# Side-chain replacements in a nanobody against a DUF1653 domain-containing protein

Target, a DUF1653 domain-containing protein: MSPTKFKPGDKVRCVGSRGYLFTTGKVYVVEKYIPETHHEHFTWPDYVSVVDDAGRRVECHASRFVRA

Starting nanobody, numbered sequentially along its chain: EVQLVESGGGLVQPGRSLTLSCAASGFTFYSSIMGWYRQAPGKQRELVALIDDLLTFYADSVKGRFTISRDNAKNSIYLQMNSLRPEDTALYYCAKLRLGYSSGSGSISYYWGQGTQVTVSS

Structure prediction before any mutation:
């Protein structure tokens, strides 16, 4: 069963920074959580929105974070 | 503000190849979910390929023949189309996807380019 993994305001620690302006081990704040989305013939994984190290809001796979 | 500009379409014979390009601006590119869709006359617009930071997806009708790629330095995505067939004839659209969550379900909205025509004819 998939209750929301994260919610807005949660503090999360980056465990996967590759390709993003994140720092592994740094704590970020979830701004949005988008659960798995079923569309046509595929399922998108869950995403979060956070502010990256350059101050920009970005969306990425929730799997890059764990609860801090 | 979001701009997507496709190029690379043309008229080619069956069995040939084409590469489509989409130059993007007006958003944070490296973290975006993007893709290619196509629409043949009298048909609904259909998914061809999607790409995000970790994953790619392809429609069954193009698997093994088409390849999507992304170049973050050029703010561009590409579609390499090999072994083209008349059934691939369509207007090809670059898309930026925006995932949302509302009323207890996920949703998808799109920004579209103007399209580039691909015609495969003997």
């Amino acid at each position: 069963m998939s209750p929301t993994k994260f919610k807005p305001g949660d503090k999360v620690r980056c465990v996967g920074s590759r390709g993003y302006l994140f720092t592994t081990g740094k704590v970020y704040v979830v701004e949005k959580y988008i659960p798995e989305t079923h569309h046509e013939h595929f399922t998108w994984p869950d995403y979060v929105s956070v502010v990256d190290d350059a101050g920009r809001r970005v969306e990425c796979h929730a799997s890059r974070f764990v609860r801090a | 503000e979001v701009q997507l500009v496709e190029s690379g379409g043309g008229l080619v014979q069956p069995g040939r190849s084409l590469t489509l390009s989409c130059a993007a601006s007006g958003f944070t590119f490296y973290s975006s979910i993007m893709g290619w869709y196509r629409q043949a006359p009298g048909k609904q617009r259909e998914l061809v390929a999607l790409i995000d930071d970790l994953l790619t997806f392809y429609a069954d009708s193009v698997k093994g023949r088409f390849t999507i790629s992304r170049d973050n330095a050029k703010n561009s995505i590409y579609l390499q189309m090999n072994s083209l067939r008349p059934e691939d004839t369509a207007l090809y659209y670059c898309a930026k996807l925006r995932l949302g969550y509302s009323s207890g379900s996920g949703s998808i909205s799109y920004y579209w380019g103007q399209g580039t025509q691909v015609t495969v004819s003997s």

Every structure and outcome here is a model's prediction, and none comes from an experiment.

Mutant 1. Y30F is predicted to bind about as well as the starting design, which stays as the template. In CDR1, Tyr30 lies against the target's Gly19, Tyr20 and Val58 and hydrogen-bonds to target Asp52. Phenylalanine, lacking the hydroxyl, keeps only Tyr20 of these partners but picks up target Arg56, which may offset the losses.

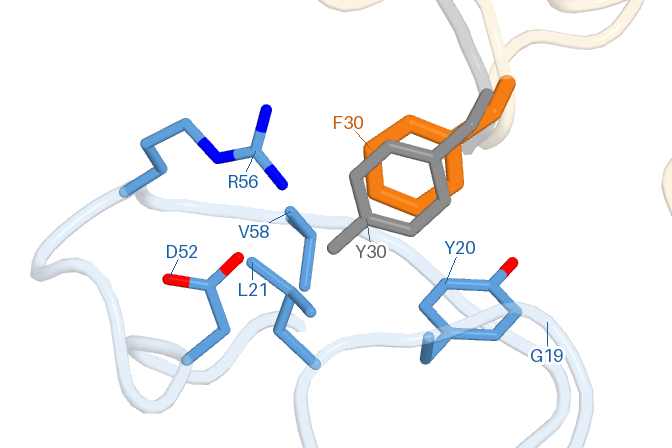
Y30F, with the old side chain in gray, the new one in orange, and target residues including Tyr20, Asp52 and Arg56 in blue. Dashes in these pictures mark polar contacts in a single prediction; only those that persist from model to model count as bonds in the text.

Mutant 2. With L55Q, the modelled complex stays about as stable as before, and the template stands. Leu55 in CDR2 rests on target Pro45 and His61, which glutamine only grazes. Binder Asp52 and Asp53 gain hydrogen bonds to target Trp44 and the His61 backbone, respectively, perhaps making up for the lost packing.

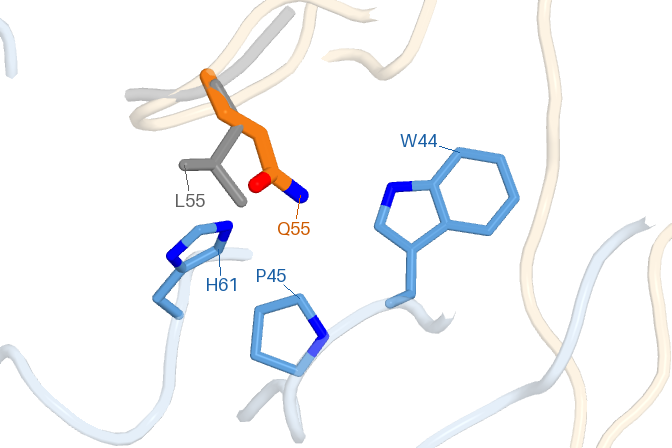
L55Q beside target Trp44, Pro45 and His61.

Mutant 3. Grafting Y110F onto the template improves its predicted grip. Tyr110 in CDR3 hardly reaches target His39, whereas phenylalanine settles against it, and binder framework Leu47 gains contact with target Glu40. The site may prefer a less polar ring. Y110F is carried forward.

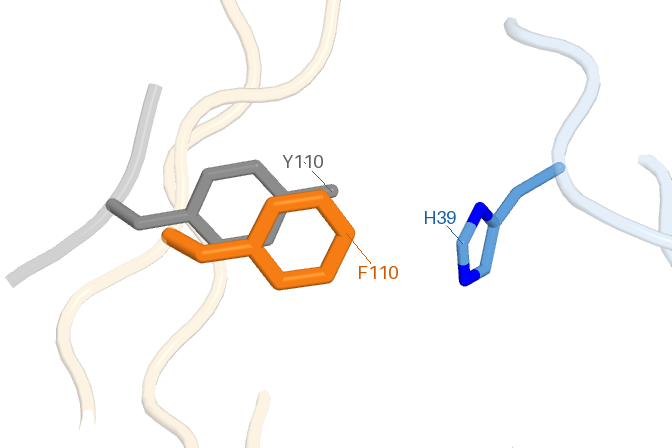
Y110F beside target His39.

Mutant 4. The prediction places D52Q below the template. The binder's Asp52, in CDR2, hydrogen-bonds to target Trp44, Tyr47 and His61. The longer, neutral glutamine keeps Tyr47 but otherwise bonds to target Tyr20 and the Glu59 backbone, while binder Leu55 comes away from target Pro45 and His61. The short carboxylate seems better placed to hold this patch together.

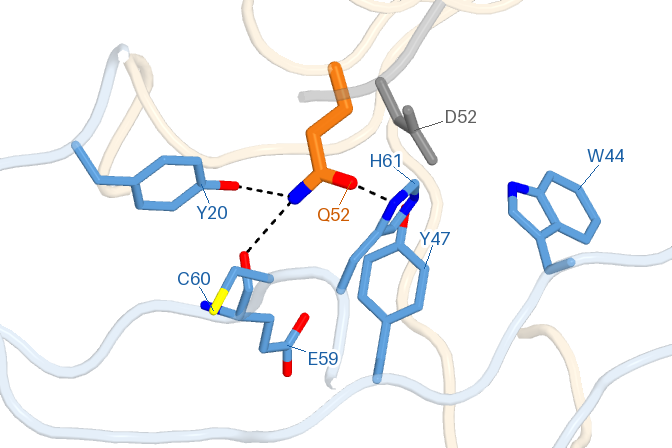
D52Q among target Tyr20, Trp44, Tyr47, Glu59 and His61.

Mutant 5. Owing to F57Y/S107Y, the complex is predicted to strengthen. In CDR2, Phe57 contacts target His41 and Phe42, and tyrosine here retains only Phe42. In CDR3, Ser107 brushes target Thr37, while Tyr107 finds no lasting partner. Binder Leu50 gains target Phe42, but binder Tyr37 and Phe110 ease off target His39. These contacts do not explain the gain, and neither replacement can be credited alone. Both join the template.

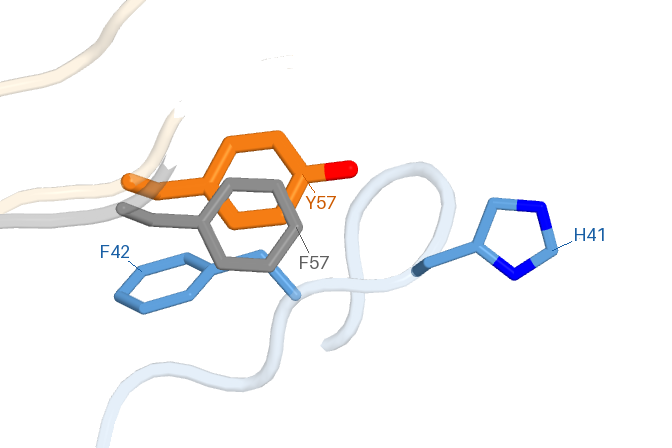
F57Y beside target His41 and Phe42.

Mutant 6. Introducing L99I greatly loosens the template's predicted grip. Either side chain at this CDR3 position touches target Ile34, Thr37, Trp44 and Tyr47. Elsewhere the changes are mixed: binder Asp52 loses its hydrogen bond to Trp44, for example, while binder Asp53 gains bonds to target Tyr20 and His61. The contacts give no clear cause, though isoleucine's branch next to the backbone may fit this largely hydrophobic site poorly.

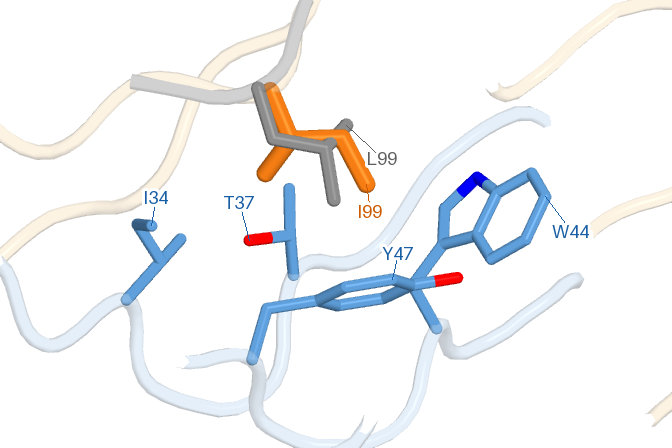
L99I among target Ile34, Thr37, Trp44 and Tyr47.

Mutant 7. D53K/G104N falls far below the template in predicted binding. Asp53 in CDR2 forms a salt bridge with target Arg64 and a hydrogen bond to the His61 backbone. Lysine loses both and lies instead by target Gly19 and Tyr20, and binder Asp52 lets go of target Trp44. Position 104 in CDR3 makes no persistent contact either way. Reversing the charge beside an arginine is the likelier cause, but the pair does not isolate it.

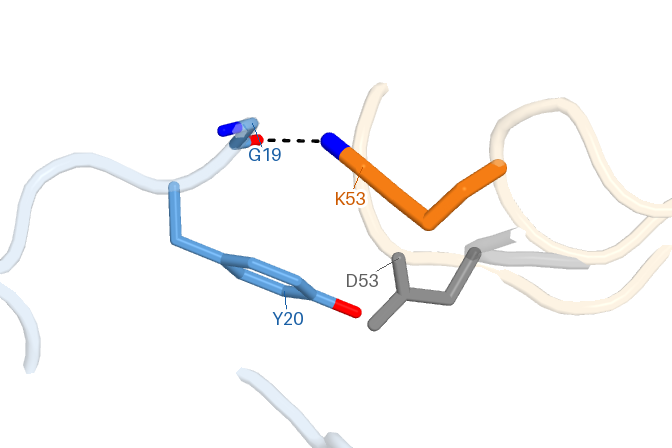
D53K near target Gly19 and Tyr20, with the old binder superimposed on the new pose.

Mutant 8. Owing to I33V, the modelled complex weakens. Ile33 in CDR1 sits against target Trp44 and Tyr47. Valine still reaches both, although binder Leu99 loses target Thr37. Being a carbon smaller, valine probably fills the space against these rings less completely.

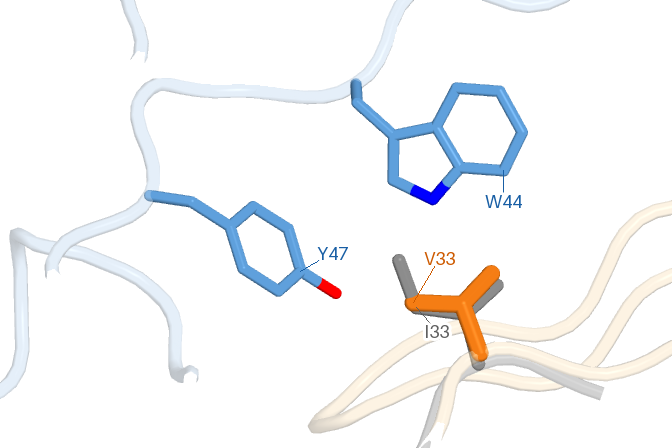
I33V beside target Trp44 and Tyr47.

Mutant 9. Putting tyrosine back with F110Y sharply loosens the predicted grip. In this template both rings only skim target His39, so direct contact does not account for the drop. The visible losses are in CDR2, where Asp52 gives up its hydrogen bond to target Trp44 and Asp53 parts from target His61. The hydroxyl may subtly alter how the nanobody sits.

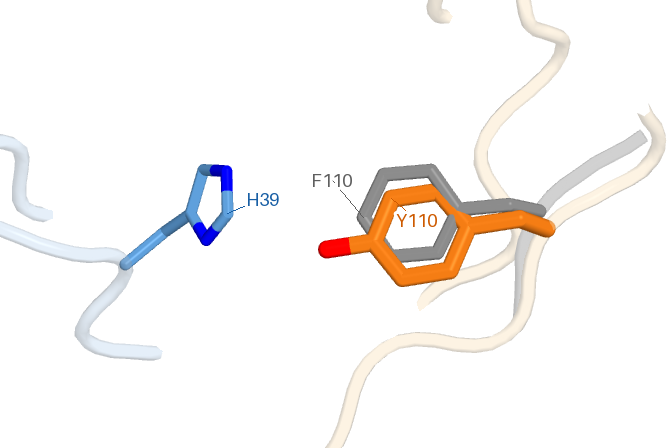
F110Y beside target His39.

Mutant 10. Y30F, tried on the present template, is predicted to bind far more weakly. Tyr30 touches target Tyr20, Arg56 and Val58 and hydrogen-bonds to target Asp52, while phenylalanine keeps just Tyr20 and Arg56. Binder Ser31 also loses Val58, and binder Asp53 trades target His61 for a bond to Tyr20. The same replacement was neutral in mutant 1, possibly because Arg56 was then a new, compensating contact. Tolerance in one background need not carry over to another.

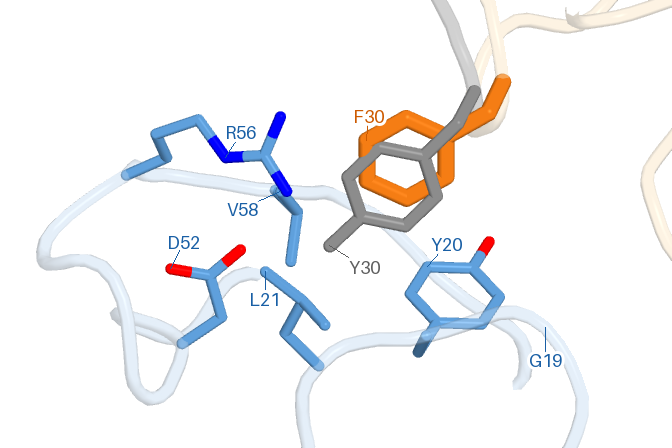
Y30F among target Tyr20, Asp52, Arg56 and Val58.

Mutant 11. With G100M, the complex is expected to hold much as before, so the template keeps glycine. Gly100 in CDR3 makes only glancing contact with target Ile34, and methionine finds no stable partner, though binder Tyr30 gains target Gly19. The added side chain appears to be accommodated without contributing.

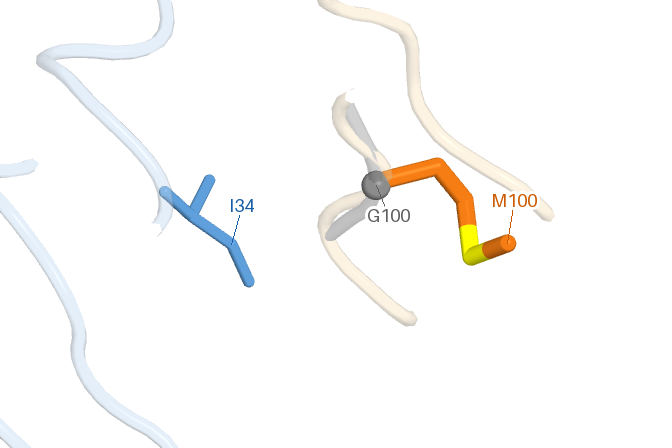
G100M near target Ile34.

Mutant 12. Grafting L55M onto the template loosens its computed grip. Methionine meets the same target residues as leucine, namely Phe42, Pro45 and His61, but binder Asp52 loses packing against target Trp44 and binder Leu99 against target Thr37. Since the similarly flexible glutamine was tolerated on the starting design, flexibility alone is a poor explanation, and these indirect losses may matter more.

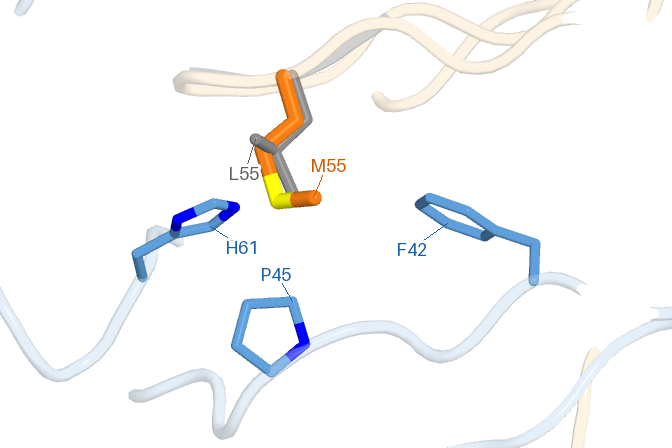
L55M beside target Phe42, Pro45 and His61.

Mutant 13. Modelling places L99Y far below the template. Leu99 nestles among target Ile34, Thr37, Trp44 and Tyr47, but the tyrosine mutant cannot be positioned reliably, so its contacts are unknown. Together with L99I, this suggests a site sensitive to both size and shape, although a clash remains a guess.

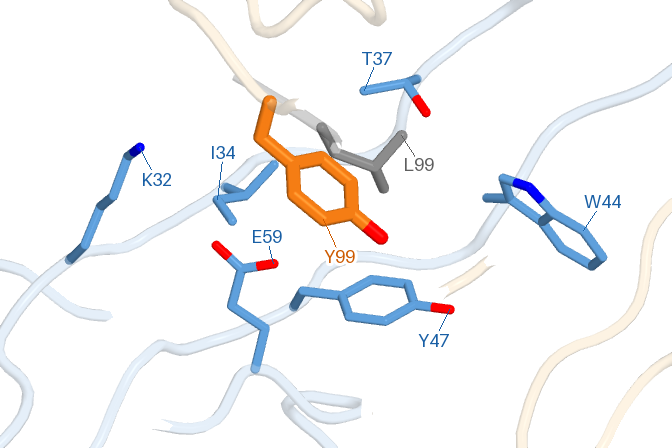
L99Y with target Ile34, Thr37, Trp44 and Tyr47.

Mutant 14. Owing to Y57I, the predicted complex weakens greatly. Tyr57 leans on target Phe42. Isoleucine keeps that contact and adds target Trp44, yet binder Leu50 loses Phe42 and binder Asp52 loses both its packing and its hydrogen bond with Trp44. An aromatic ring, whether phenylalanine or tyrosine, may pair with Phe42 in a way that a branched aliphatic chain cannot.

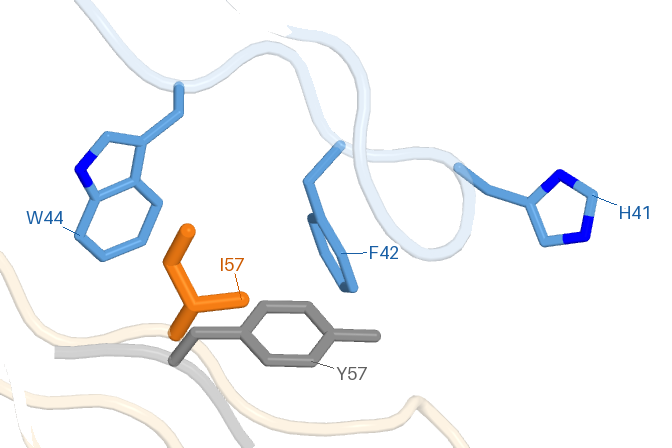
Y57I beside target His41, Phe42 and Trp44.

Mutant 15. Adding G106N improves the template's predicted grip. Gly106 in CDR3 has no settled contact, whereas asparagine hydrogen-bonds to the backbone of target Pro35 and Glu36 and both bonds to and rests against target Thr37. Its amide can donate and accept hydrogen bonds, which plausibly lets it fasten the loop to this stretch of the target. G106N is carried forward.

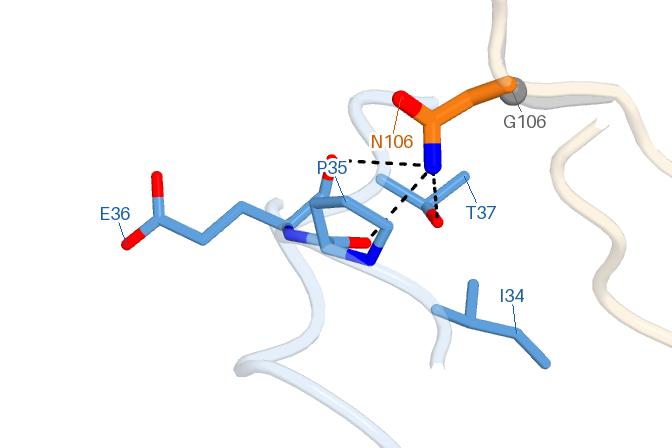
G106N beside target Ile34, Pro35, Glu36 and Thr37.

Mutant 16. L54F comes out level with the template in predicted binding and is not adopted. Leu54 in CDR2 contacts target His61, while phenylalanine lies against target Arg18 and Arg64 instead. Aromatic rings often pack well with arginine, so this looks like an even exchange.

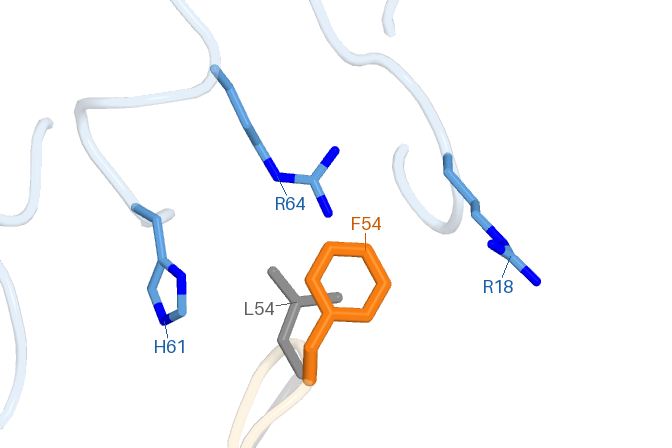
L54F among target Arg18, His61 and Arg64.

Mutant 17. With D52V/G100V, the modelled complex becomes much weaker. Binder Val52 touches target Trp44 and Tyr47 but cannot make the aspartate's hydrogen bonds to target Tyr47 and His61, and binder Leu55 and Leu99 also shed contacts. Val100 has no regular partner, where glycine grazed target Ile34. The results for D52Q and G100M point toward position 52, although a cost from valine at 100 cannot be excluded.

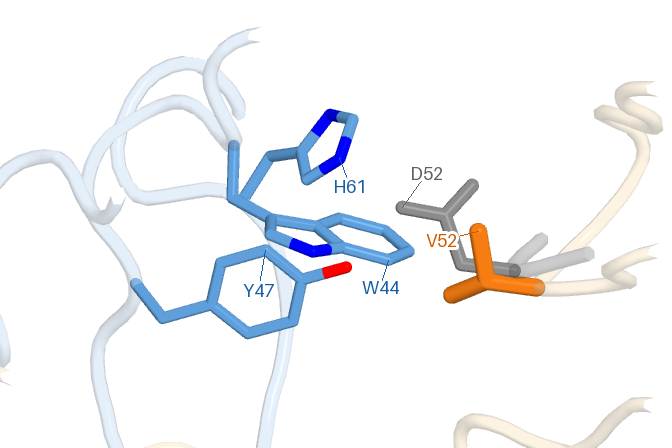
D52V beside target Trp44, Tyr47 and His61.

Mutant 18. Grafting F110Y onto the template that now carries Asn106 loosens its predicted grip. Phe110 sits against target His39, which tyrosine scarcely reaches. Phenylalanine is thus preferred in each background tried, though mutant 9 suggests that His39 packing is only part of the reason.

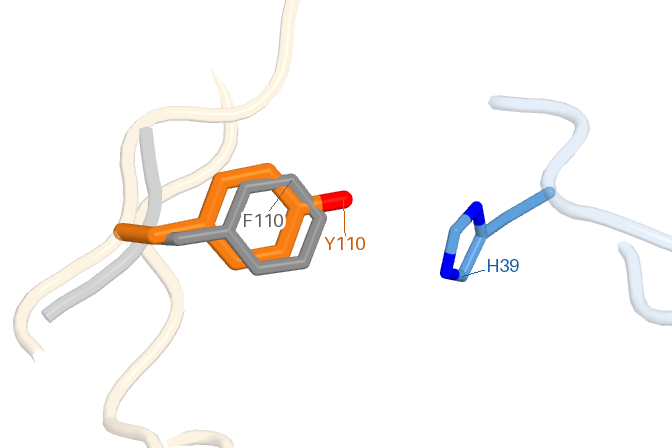
F110Y next to target His39.

The best design is F57Y/G106N/S107Y/Y110F. It is predicted to bind far better than the starting nanobody, with moderate confidence in the modelled interface.

Final sequence: EVQLVESGGGLVQPGRSLTLSCAASGFTFYSSIMGWYRQAPGKQRELVALIDDLLTYYADSVKGRFTISRDNAKNSIYLQMNSLRPEDTALYYCAKLRLGYSSGSNYISFYWGQGTQVTVSS

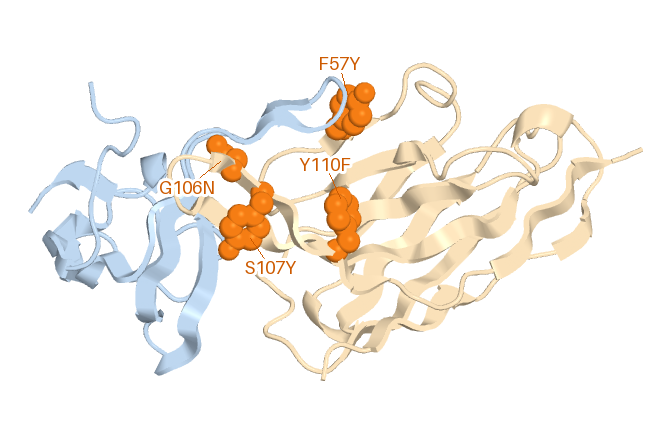
The whole final complex, with the target in pale blue, the binder in pale orange and the side chains that differ from the start as orange spheres.

For this target, the predictions favor closely fitted aliphatic side chains against its Trp44 and Tyr47, supplied by the binder's Leu99 and Ile33. Beside these they favor two aspartates in CDR2, with Asp52 hydrogen-bonding to target Tyr47 and His61 and Asp53 pairing with target Arg64.

Around that core, they favor binder Tyr30 with its hydroxyl toward target Asp52, Leu55 against target Pro45 and His61, an aromatic residue at 57 against target Phe42, Phe110 near target His39, and Asn106 bonding along target Pro35 to Thr37. Binder Tyr57 and Tyr107 are supported as an improvement only as a pair. The binder tolerates phenylalanine at 54, methionine at 100 and, in the starting design, glutamine at 55, all without predicted gain.

The predictions argue against isoleucine or tyrosine at 99, valine at 33, glutamine at 52, methionine at 55, isoleucine at 57 and tyrosine at 110, and against removing the Tyr30 hydroxyl from the improved binder. Valine at 52 and lysine at 53 also look unfavorable, though each was tried only alongside another replacement.